# Editing an antibody Fv against a glutathione S-transferase N-terminal domain-containing protein

The target is a glutathione S-transferase N-terminal domain-containing protein from Acidobacteriota, possibly a single domain of it.

Target sequence: MANIKMYTTTWCGDCRSAKRFLRERGISYEEINIEEQEGAAEYVMSVNGGKRKVPTFEIDGRAFDLSPYDERKLRDELGLL

Starting Fv, numbered sequentially along each chain: VH: QVQLQQSGADLVRPGASVKLSCTASGFTDTKNFFHWVKQRPEQGLEWIGRIFLGNGDTKYAPKFQDKATLTADTSSNTAYLQLSSLTSEDTAVYYCGRNHVINSWGQGTTLTVSS VL: DIVMTQSQKLMSTSVGDRVSITCKASQIVFFMVAWYQQKPGQSPKPLIYLASNRFTGVPDRFTGSGSGTDFTLTINNVQSDDLADYFCLQTFQAPPTFGAGTKLELK

Predicted structure:
């Protein structure tokens, strides 16, 4: 399976919603806290037009945000029904 | 798997304009970037610019700001590169690429500018 | 613009060897470097993104490492199919910029 990375912050409701969706479906991911990992906030801003949007996903070189959380968008991006 | 199909090779005269196309197929996300890259043997790969398909927002390398115009048609998942005032320096292979980290490339379009 | 320097233009190797191709950024790009393989007459193929992650379908013998300014693509157990040009790309700051490439050939 493609490796999923989720860029988050410690206090993030949208991140919590996204994690719940993935956990309920047994989909694994690597969580990266942008306040803790050097360069992570810069990356998130670089893929979001300069804005610090969380959660931001990266899958096999493709990036998208769920700020705000949008289950339909997450399903579409993951190729789920 | 997203696939990128580019328009065919073109032979044009100096001073003319040309419009190259790149169509995405497969699972398609209209809210992502299309990039254009120029390749010449001695100059390597040069990023021209990108367009965000969702809203048409563009960004250009300063070198190409007066040469290239990027447009897109969301309904057909097609990005366009227009090159104006063509010279021999514009003879190259042009690639389209997709997503922030270019994770897929079109097959390339050879443009020849010749008198 | 950020300059990506690949100091070796041509490297000669043998099947089975380990080869390291380097790329140095003129300023910090953190981990935002990708590597591509290109054979004559073909479009670039994605190998590595964000310094160390293999794109789907890339063999395990390709590994990426580095952060900050110094980056390395390592090819273990070189195969004849690995003979190609290899380019780095920084995606931290617009315009994204490519290295000039390193050609890998057989001795």

All structures and outcomes are computed rather than measured, so every statement about binding is a prediction.

## Round 1: light-chain Met32Ile/Phe92Leu

With these edits in CDR-L1 and CDR-L3, the modelled interface improves over the starting design. Light-chain Met32 lies against Glu42 and Tyr43 on a target helix, whereas Ile32 rests on Tyr43 alone. Light-chain Leu92 keeps the packing that Phe92 has with target Glu42. Compact aliphatic side chains may fit the helix more comfortably, though the contacts show no obvious gain. Both edits enter the running best.

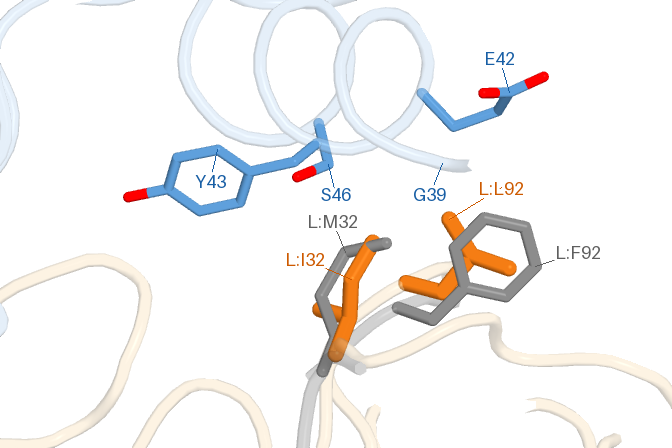
Light-chain Met32Ile/Phe92Leu beside target Glu42 and Tyr43, with old side chains gray, new ones orange and target residues blue. Here and below, any dashes link polar atoms that lie close in one sampled model; only those that persist from model to model count as bonds in the text.

## Round 2: heavy-chain Asp29Ser/Asn55Asp/Asn99Gly/Asn103Glu

This variant, edited in every heavy-chain CDR, is expected to be a weaker binder than the running best. Heavy-chain Gly99 gives up the packing of Asn99 on target Arg62. Heavy-chain Glu103 only grazes the target, losing the hydrogen bond from Asn103 to the Asp60 backbone and its packing on Gly61. These CDR-H3 losses probably outweigh a new contact between heavy-chain Val101 and target Gly61. The other edited positions contribute little contact before or after, and the set is dropped.

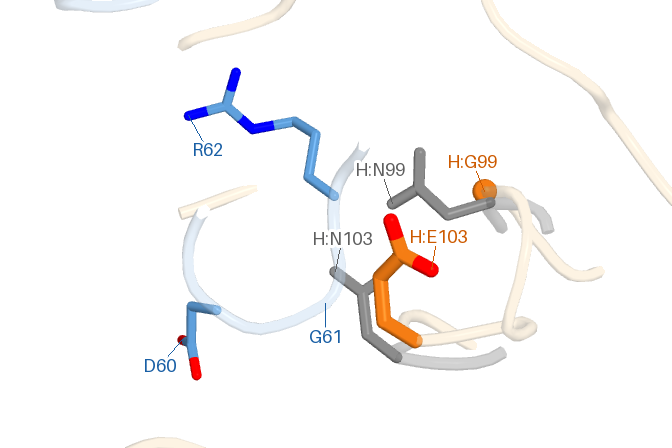
Heavy-chain Asn99Gly/Asn103Glu near target Asp60, Gly61 and Arg62.

## Round 3: heavy-chain Asn103Asp and light-chain Ile32Leu

The modelled interface deteriorates sharply under this pair, which is discarded. The variant cannot be placed reliably on the target. Aspartate at heavy-chain 103 lacks the amide hydrogen-bond donor of asparagine and would bring negative charge toward target Asp60. Leucine at light-chain 32 branches differently from isoleucine and may sit less well on target Tyr43. Either could be responsible.

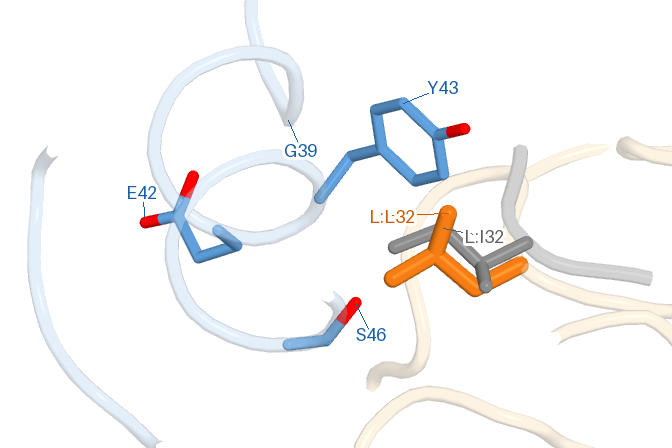
Light-chain Ile32Leu beside target Glu42 and Tyr43.

## Round 4: heavy-chain Asp29Ser/Lys31Ser/Phe52Arg

These edits in CDR-H1 and CDR-H2 give what is expected to be a stronger binder, and it becomes the running best. Heavy-chain Asp29 lies near the like-charged target Glu77, and Lys31 has no stable contact. Both replacement serines hydrogen-bond to Glu77, while heavy-chain Phe27 now settles on target Arg62, Asp76 and Glu77. Heavy-chain Arg52 just brushes target Val47, where Phe52 makes no lasting contact.

Small hydroxyl donors plausibly let CDR-H1 approach this acidic helix. Asp29Ser also appears in round 2 without forming that bond, so its value seems to depend on the accompanying residues.

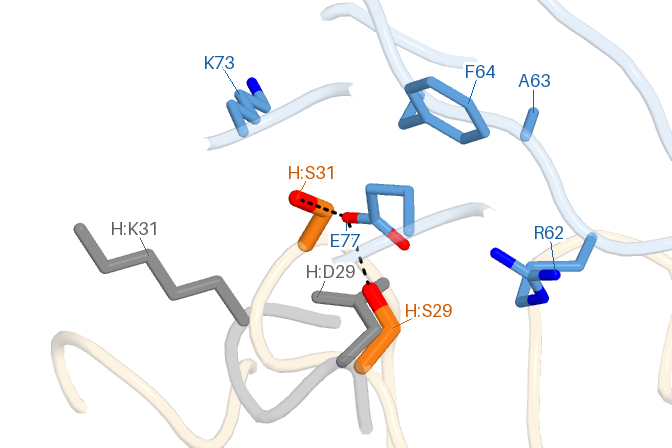
Heavy-chain Asp29Ser/Lys31Ser near target Phe64, Lys73 and Glu77.

## Round 5: heavy-chain Ser31Arg/Asn103Glu and light-chain Phe30Thr

A much weaker binder is predicted for this combination, and the running best stands. No dependable binding arrangement emerges, so only the original contacts offer clues. Arginine could complement target Glu77, but may be too long for the space that heavy-chain Ser31 occupies. Heavy-chain Glu103 again puts an acid near target Asp60. In CDR-L1, threonine offers far less surface than light-chain Phe30, which covers target Glu38, Gly39 and Glu42.

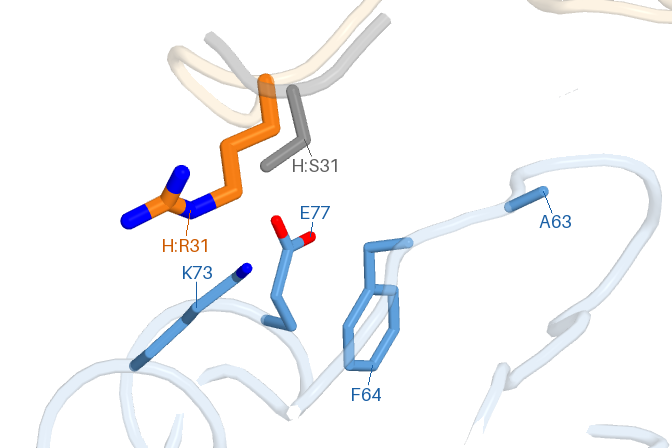
Heavy-chain Ser31Arg near target Phe64, Lys73 and Glu77.

## Round 6: heavy-chain Asn103Asp and light-chain Tyr49Arg

Here the modelled interface deteriorates severely, and neither edit is kept. The variant's position on the target is uncertain. Light-chain Tyr49, a framework residue, lies across target Glu58, Asp60 and Gly61. Arginine suits the charge of that patch but may not replace the ring's packing. Asn103Asp is shared with round 3, which makes the acid a suspect without isolating it.

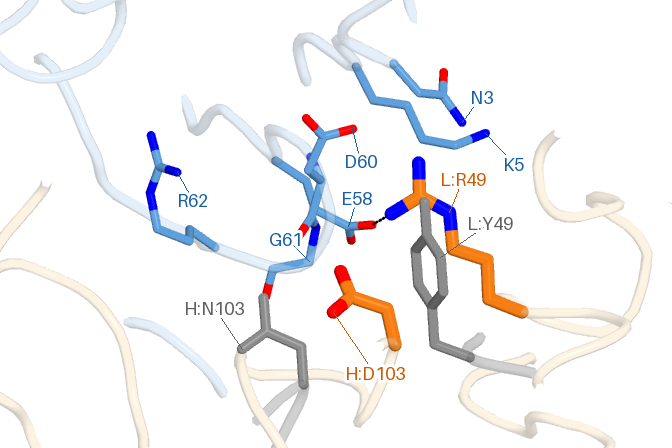
Heavy-chain Asn103Asp and light-chain Tyr49Arg around target Glu58, Asp60 and Gly61.

## Round 7: heavy-chain Phe27Tyr/Ser31Tyr and light-chain Phe30Lys

The variant is expected to be a far weaker binder and is set aside. Heavy-chain Tyr27 gains a hydrogen bond to target Glu77 but loses contact with Asp76. Heavy-chain Tyr31 trades the serine's hydrogen bond for packing on target Lys73 and Glu77. Light-chain Lys30 forms a salt bridge with target Glu38 and stays on Gly39, while leaving Glu42. An exposed salt bridge may be poor compensation for an aromatic ring, but these exchanges do not readily explain so large a decline.

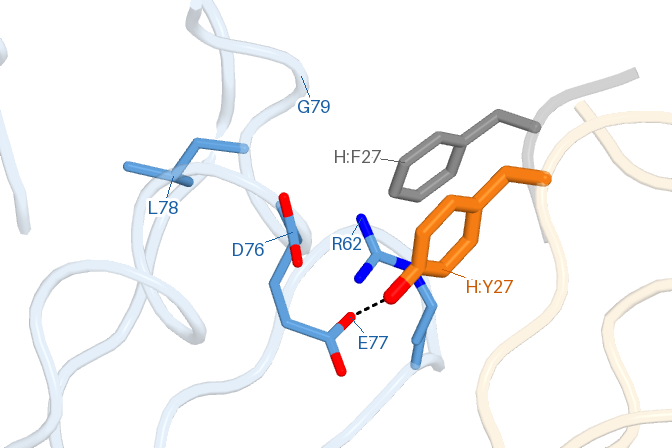
Heavy-chain Phe27Tyr near target Arg62, Asp76 and Glu77.

## Round 8: heavy-chain Phe27Tyr/Asn99Ile and light-chain Tyr49Gly/Thr56Val

Under these edits the modelled interface deteriorates greatly, leaving the running best unchanged. The model finds no trustworthy placement. Glycine removes the light-chain Tyr49 ring from the target's Asp60 loop, and valine lacks the hydroxyl with which light-chain Thr56 bonds to Asp60. Both heavy-chain edits alter residues that rest on target Arg62. Disturbing several neighbouring contacts together is a likely cause.

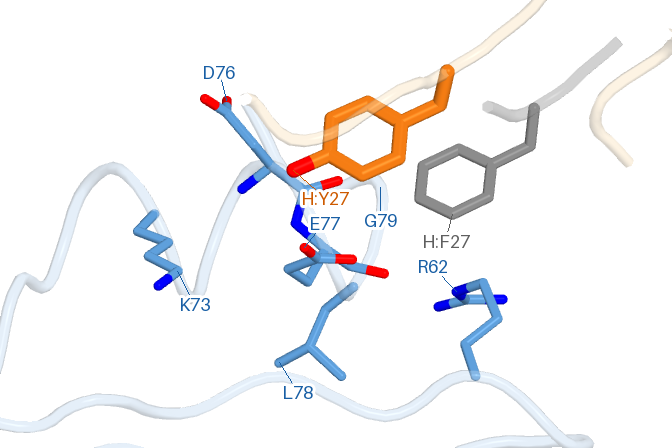
Heavy-chain Phe27Tyr with target Arg62, Asp76 and Glu77.

## Round 9: heavy-chain Arg52Tyr and light-chain Phe30Tyr

Introducing these two tyrosines yields a much weaker predicted binder, which is not retained. Light-chain Tyr30 covers target Glu38, Gly39 and Glu42 just as phenylalanine does. Heavy-chain Tyr52 loses the arginine's faint touch on target Val47. The larger change is indirect, as heavy-chain Phe27 comes away from target Arg62, Asp76 and Glu77. Arg52 may help position CDR-H1, although an effect of the added light-chain hydroxyl cannot be excluded.

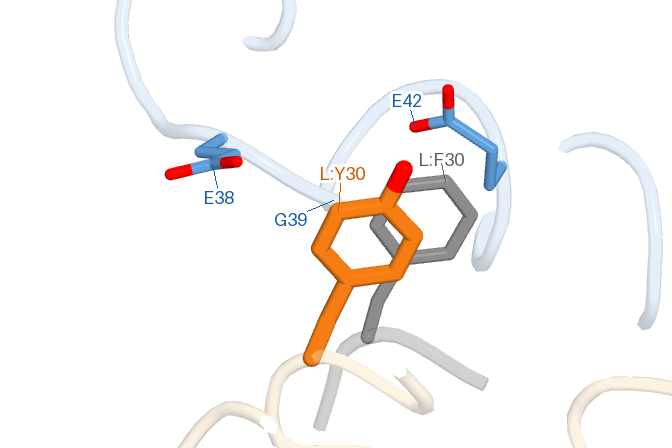
Light-chain Phe30Tyr beside target Glu38, Gly39 and Glu42.

## Round 10: heavy-chain Ser31Val and light-chain Ile32Gln/Asn53Arg/Phe55Trp

The modelled interface deteriorates drastically, and the set is rejected. With no reliable complex to inspect, the causes are tentative. Heavy-chain Val31 cannot reproduce the serine's hydrogen bond to target Glu77, and light-chain Gln32 puts a polar group where isoleucine meets target Tyr43. In CDR-L2, Arg53 replaces a hydrogen-bond partner of target Lys5 with a like charge, while Trp55 adds bulk against target Asp60.

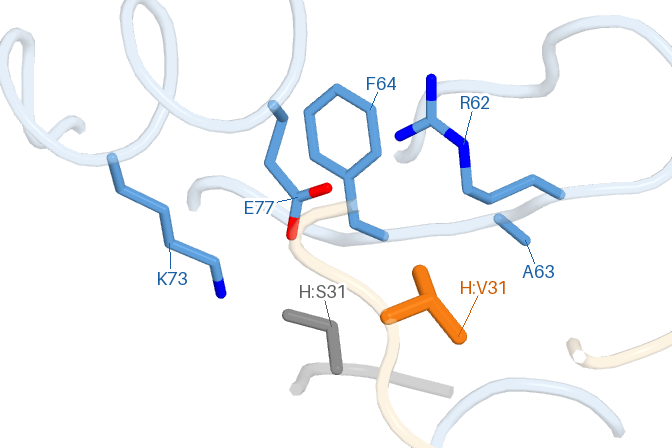
Heavy-chain Ser31Val, overlaid on the earlier design's pose, near target Phe64 and Glu77.

## Round 11: heavy-chain His100Leu and light-chain Phe30Lys

This pair is expected to make a far weaker binder and goes no further. Its binding arrangement is unresolved. Heavy-chain His100 in CDR-H3 rests on target Val47; leucine is a reasonable partner for valine, but lacks the flat shape and polar nitrogens of histidine. Light-chain Phe30Lys removes the ring from the target helix, as in round 7, and may account for some or all of the decline.

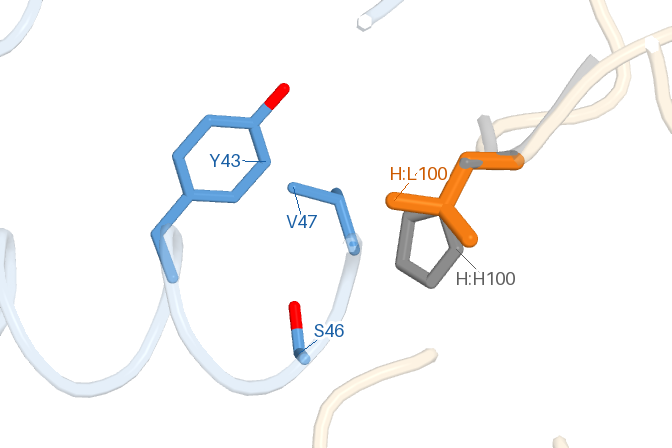
Heavy-chain His100Leu, overlaid on the earlier design's pose, near target Ser46 and Val47.

## Round 12: heavy-chain Asn32Asp/Phe33Gln/Phe34Tyr and light-chain Pro96His

With these edits in CDR-H1 and CDR-L3, the modelled interface improves, and the variant takes over as the running best. Heavy-chain Gln33 hydrogen-bonds to the backbone of target Val47, whereas Phe33 has no lasting contact. Heavy-chain Arg52 now bonds to that backbone too. Heavy-chain Ser31 comes to rest on target Phe64, and light-chain Ile32 extends its packing to target Glu42.

In exchange, heavy-chain Asp32 loses the asparagine's bond to the target Ala63 backbone and only skims Arg62, while heavy-chain Val101 leaves target Gly61. Heavy-chain 34 and light-chain 96 make no consistent contact before or after. Polar donors reaching the end of the target helix offer a plausible explanation, but no edit is tested separately.

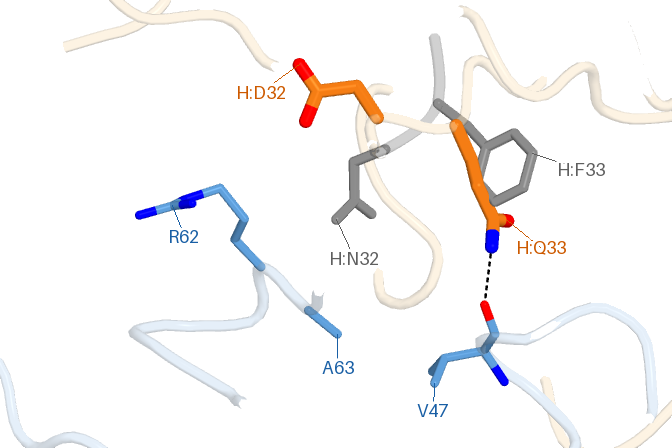
Heavy-chain Asn32Asp/Phe33Gln near target Val47, Arg62 and Ala63.

## Round 13: light-chain Phe30Met/Thr56Ser

A weaker binder is expected from these edits, so the running best is retained. Light-chain Ser56 preserves the threonine's backbone and side-chain hydrogen bonds to target Asp60. Light-chain Met30 stays on target Gly39 and Glu42 but loses Glu38. The narrower, more flexible side chain at position 30 is therefore the likelier cause.

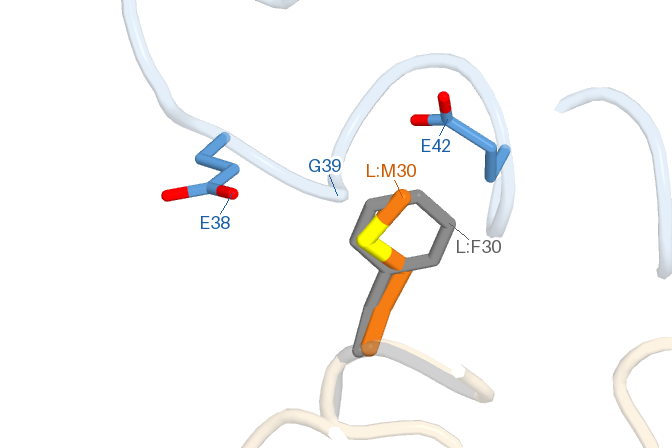
Light-chain Phe30Met beside target Glu38, Gly39 and Glu42.

## Round 14: heavy-chain Phe27Leu and light-chain Phe30Gly/Phe31Val/Thr56Arg

The modelled interface deteriorates steeply, and none of the edits is adopted. The Fv has no convincing placement. Light-chain Phe30 and Phe31 together cover the target from Glu38 to Tyr43, and glycine and valine would leave much of that surface bare. The variant also removes the heavy-chain ring lying on target Arg62, Asp76 and Glu77, and the light-chain hydroxyl bonded to target Asp60.

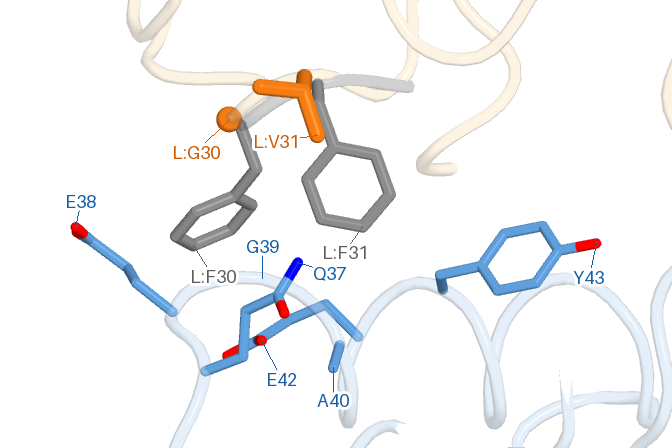
Light-chain Phe30Gly/Phe31Val, overlaid on the earlier design's pose, near target Glu38, Gly39, Glu42 and Tyr43.

## Round 15: heavy-chain Ser29Ile/Ser31His and light-chain Phe30Thr/Arg54Lys

This set is predicted to bind much more weakly and is abandoned. The complex is too uncertain to show new contacts. Heavy-chain Ile29 cannot donate the serine's hydrogen bond to target Glu77, and His31 may crowd target Phe64. Light-chain Thr30 again removes an aromatic contact. Light-chain Arg54 only grazes target Asp60, so its conservative replacement seems less likely to matter.

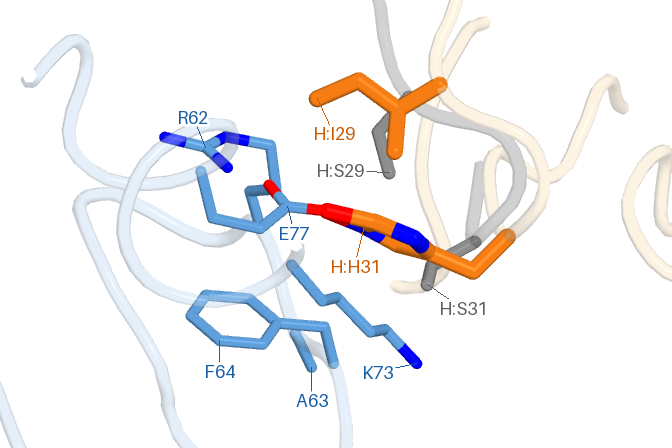
Heavy-chain Ser29Ile/Ser31His near target Phe64, Lys73 and Glu77.

## Round 16: heavy-chain Asn103Val and light-chain Phe55Asn

The modelled interface scores about the same with this pair, and the running best stays in place. Heavy-chain Val103 exchanges the hydrogen bond to the target Asp60 backbone for packing on Gly61, while light-chain Asn55 loses the phenylalanine's contact with Asp60. Also gone are light-chain Ile32's packing on target Glu42, the Tyr49 bond to target Glu58 and the Thr56 backbone bond to target Asp60.

The contacts do not explain why these losses cost so little. The result does suggest that the Asn103 hydrogen bond is dispensable, and that any harm from acids there owes more to their charge.

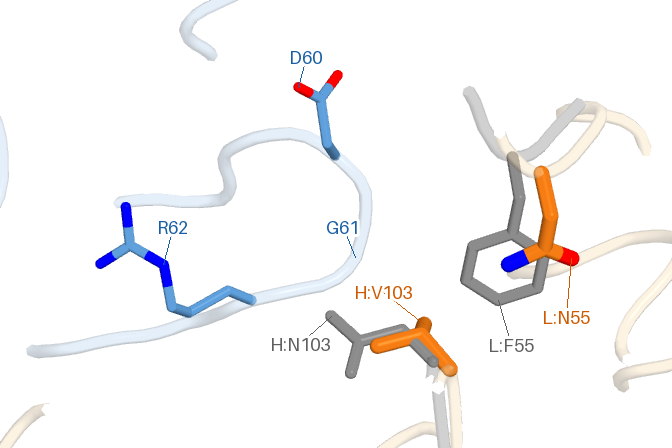
Heavy-chain Asn103Val and light-chain Phe55Asn near target Asp60, Gly61 and Arg62.

## Round 17: heavy-chain Ser29Asn/Arg98Met and light-chain Asn53Asp/Thr56Arg

These edits give a weaker predicted binder and are not carried forward. Heavy-chain Asn29 touches target Glu77 without the serine's hydrogen bond, and Met98 loses a marginal contact with target Arg62. Light-chain Asp53 gains a salt bridge to target Lys5 but sits close to the like-charged Glu58. Light-chain Arg56 keeps only the backbone bond to target Asp60, and Phe55 leaves that residue, although heavy-chain Val101 regains target Gly61. The lost hydroxyl bonds and nearby repulsion may outweigh the gains.

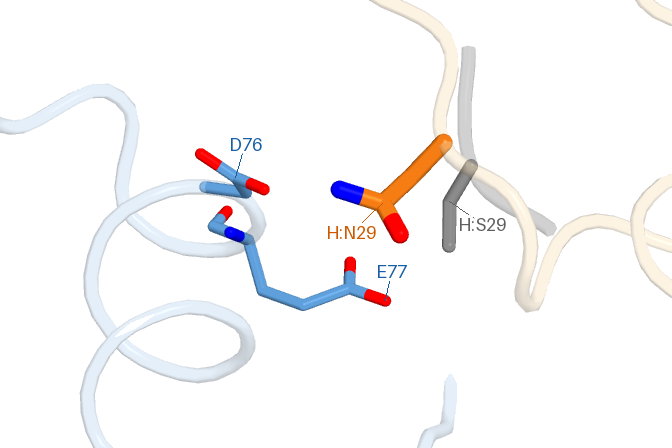
Heavy-chain Ser29Asn beside target Asp76 and Glu77.

## Round 18: heavy-chain Ser31Gly and light-chain Phe30Leu/Leu50Phe

With this combination the modelled interface deteriorates heavily, and the running best holds. No credible docking arrangement is found. Heavy-chain Gly31 removes the side chain next to target Phe64 and may loosen CDR-H1. Light-chain Leu30 offers less flat surface than phenylalanine, while Phe50 may be too bulky where Leu50 meets target Tyr43.

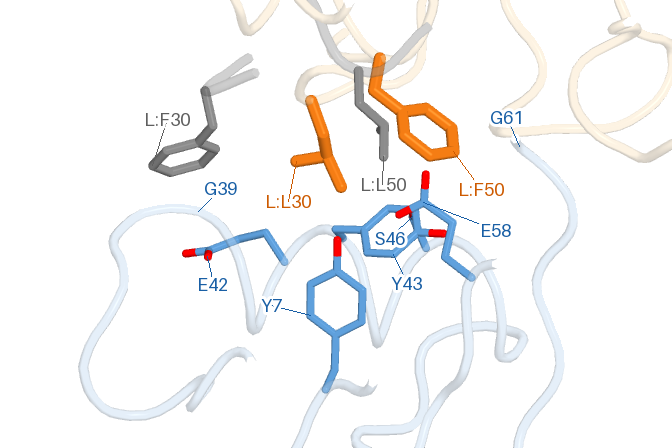
Light-chain Phe30Leu/Leu50Phe near target Gly39, Glu42, Tyr43 and Glu58.

## The resulting design

The overall best is the round 12 design, which also carries the edits of rounds 1 and 4. It is expected to be a much stronger binder than the starting Fv, and its interface is modelled with confidence.

Final sequence: VH: QVQLQQSGADLVRPGASVKLSCTASGFTSTSDQYHWVKQRPEQGLEWIGRIRLGNGDTKYAPKFQDKATLTADTSSNTAYLQLSSLTSEDTAVYYCGRNHVINSWGQGTTLTVSS VL: DIVMTQSQKLMSTSVGDRVSITCKASQIVFFIVAWYQQKPGQSPKPLIYLASNRFTGVPDRFTGSGSGTDFTLTINNVQSDDLADYFCLQTLQAPHTFGAGTKLELK

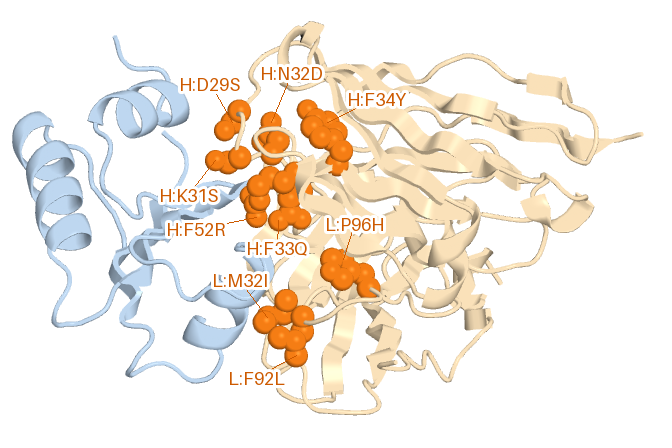
The whole final complex, with the target pale blue, the binder pale orange and side chains that differ from the start as orange spheres.

## What the predictions favor

On the target surface from Glu38 to Tyr43, the predictions favor phenylalanines at light-chain 30 and 31, supported by aliphatic Ile32, Leu50 and Leu92. Every variant replacing Phe30 fares worse, although each carries other edits too.

Around target Glu58 and Asp60, they favor the light-chain Tyr49 ring, a hydroxyl at light-chain 56 and a neutral residue at heavy-chain 103. Neutral light-chain Asn53 bonds to target Lys5 without bringing charge near Glu58.

Near target Glu77 and Phe64, the favored residues are small serines at heavy-chain 29 and 31, with heavy-chain Phe27 and Asn99 against target Arg62. At target Ser46 and Val47, the polar heavy-chain Gln33, Arg52 and His100 supply hydrogen bonds to the backbone.

The predictions argue against acids at heavy-chain 103, bulky replacements for the CDR-H1 serines and trading aromatic packing for charge pairing. Because every round combines edits, these preferences are better supported as a pattern than at any single position.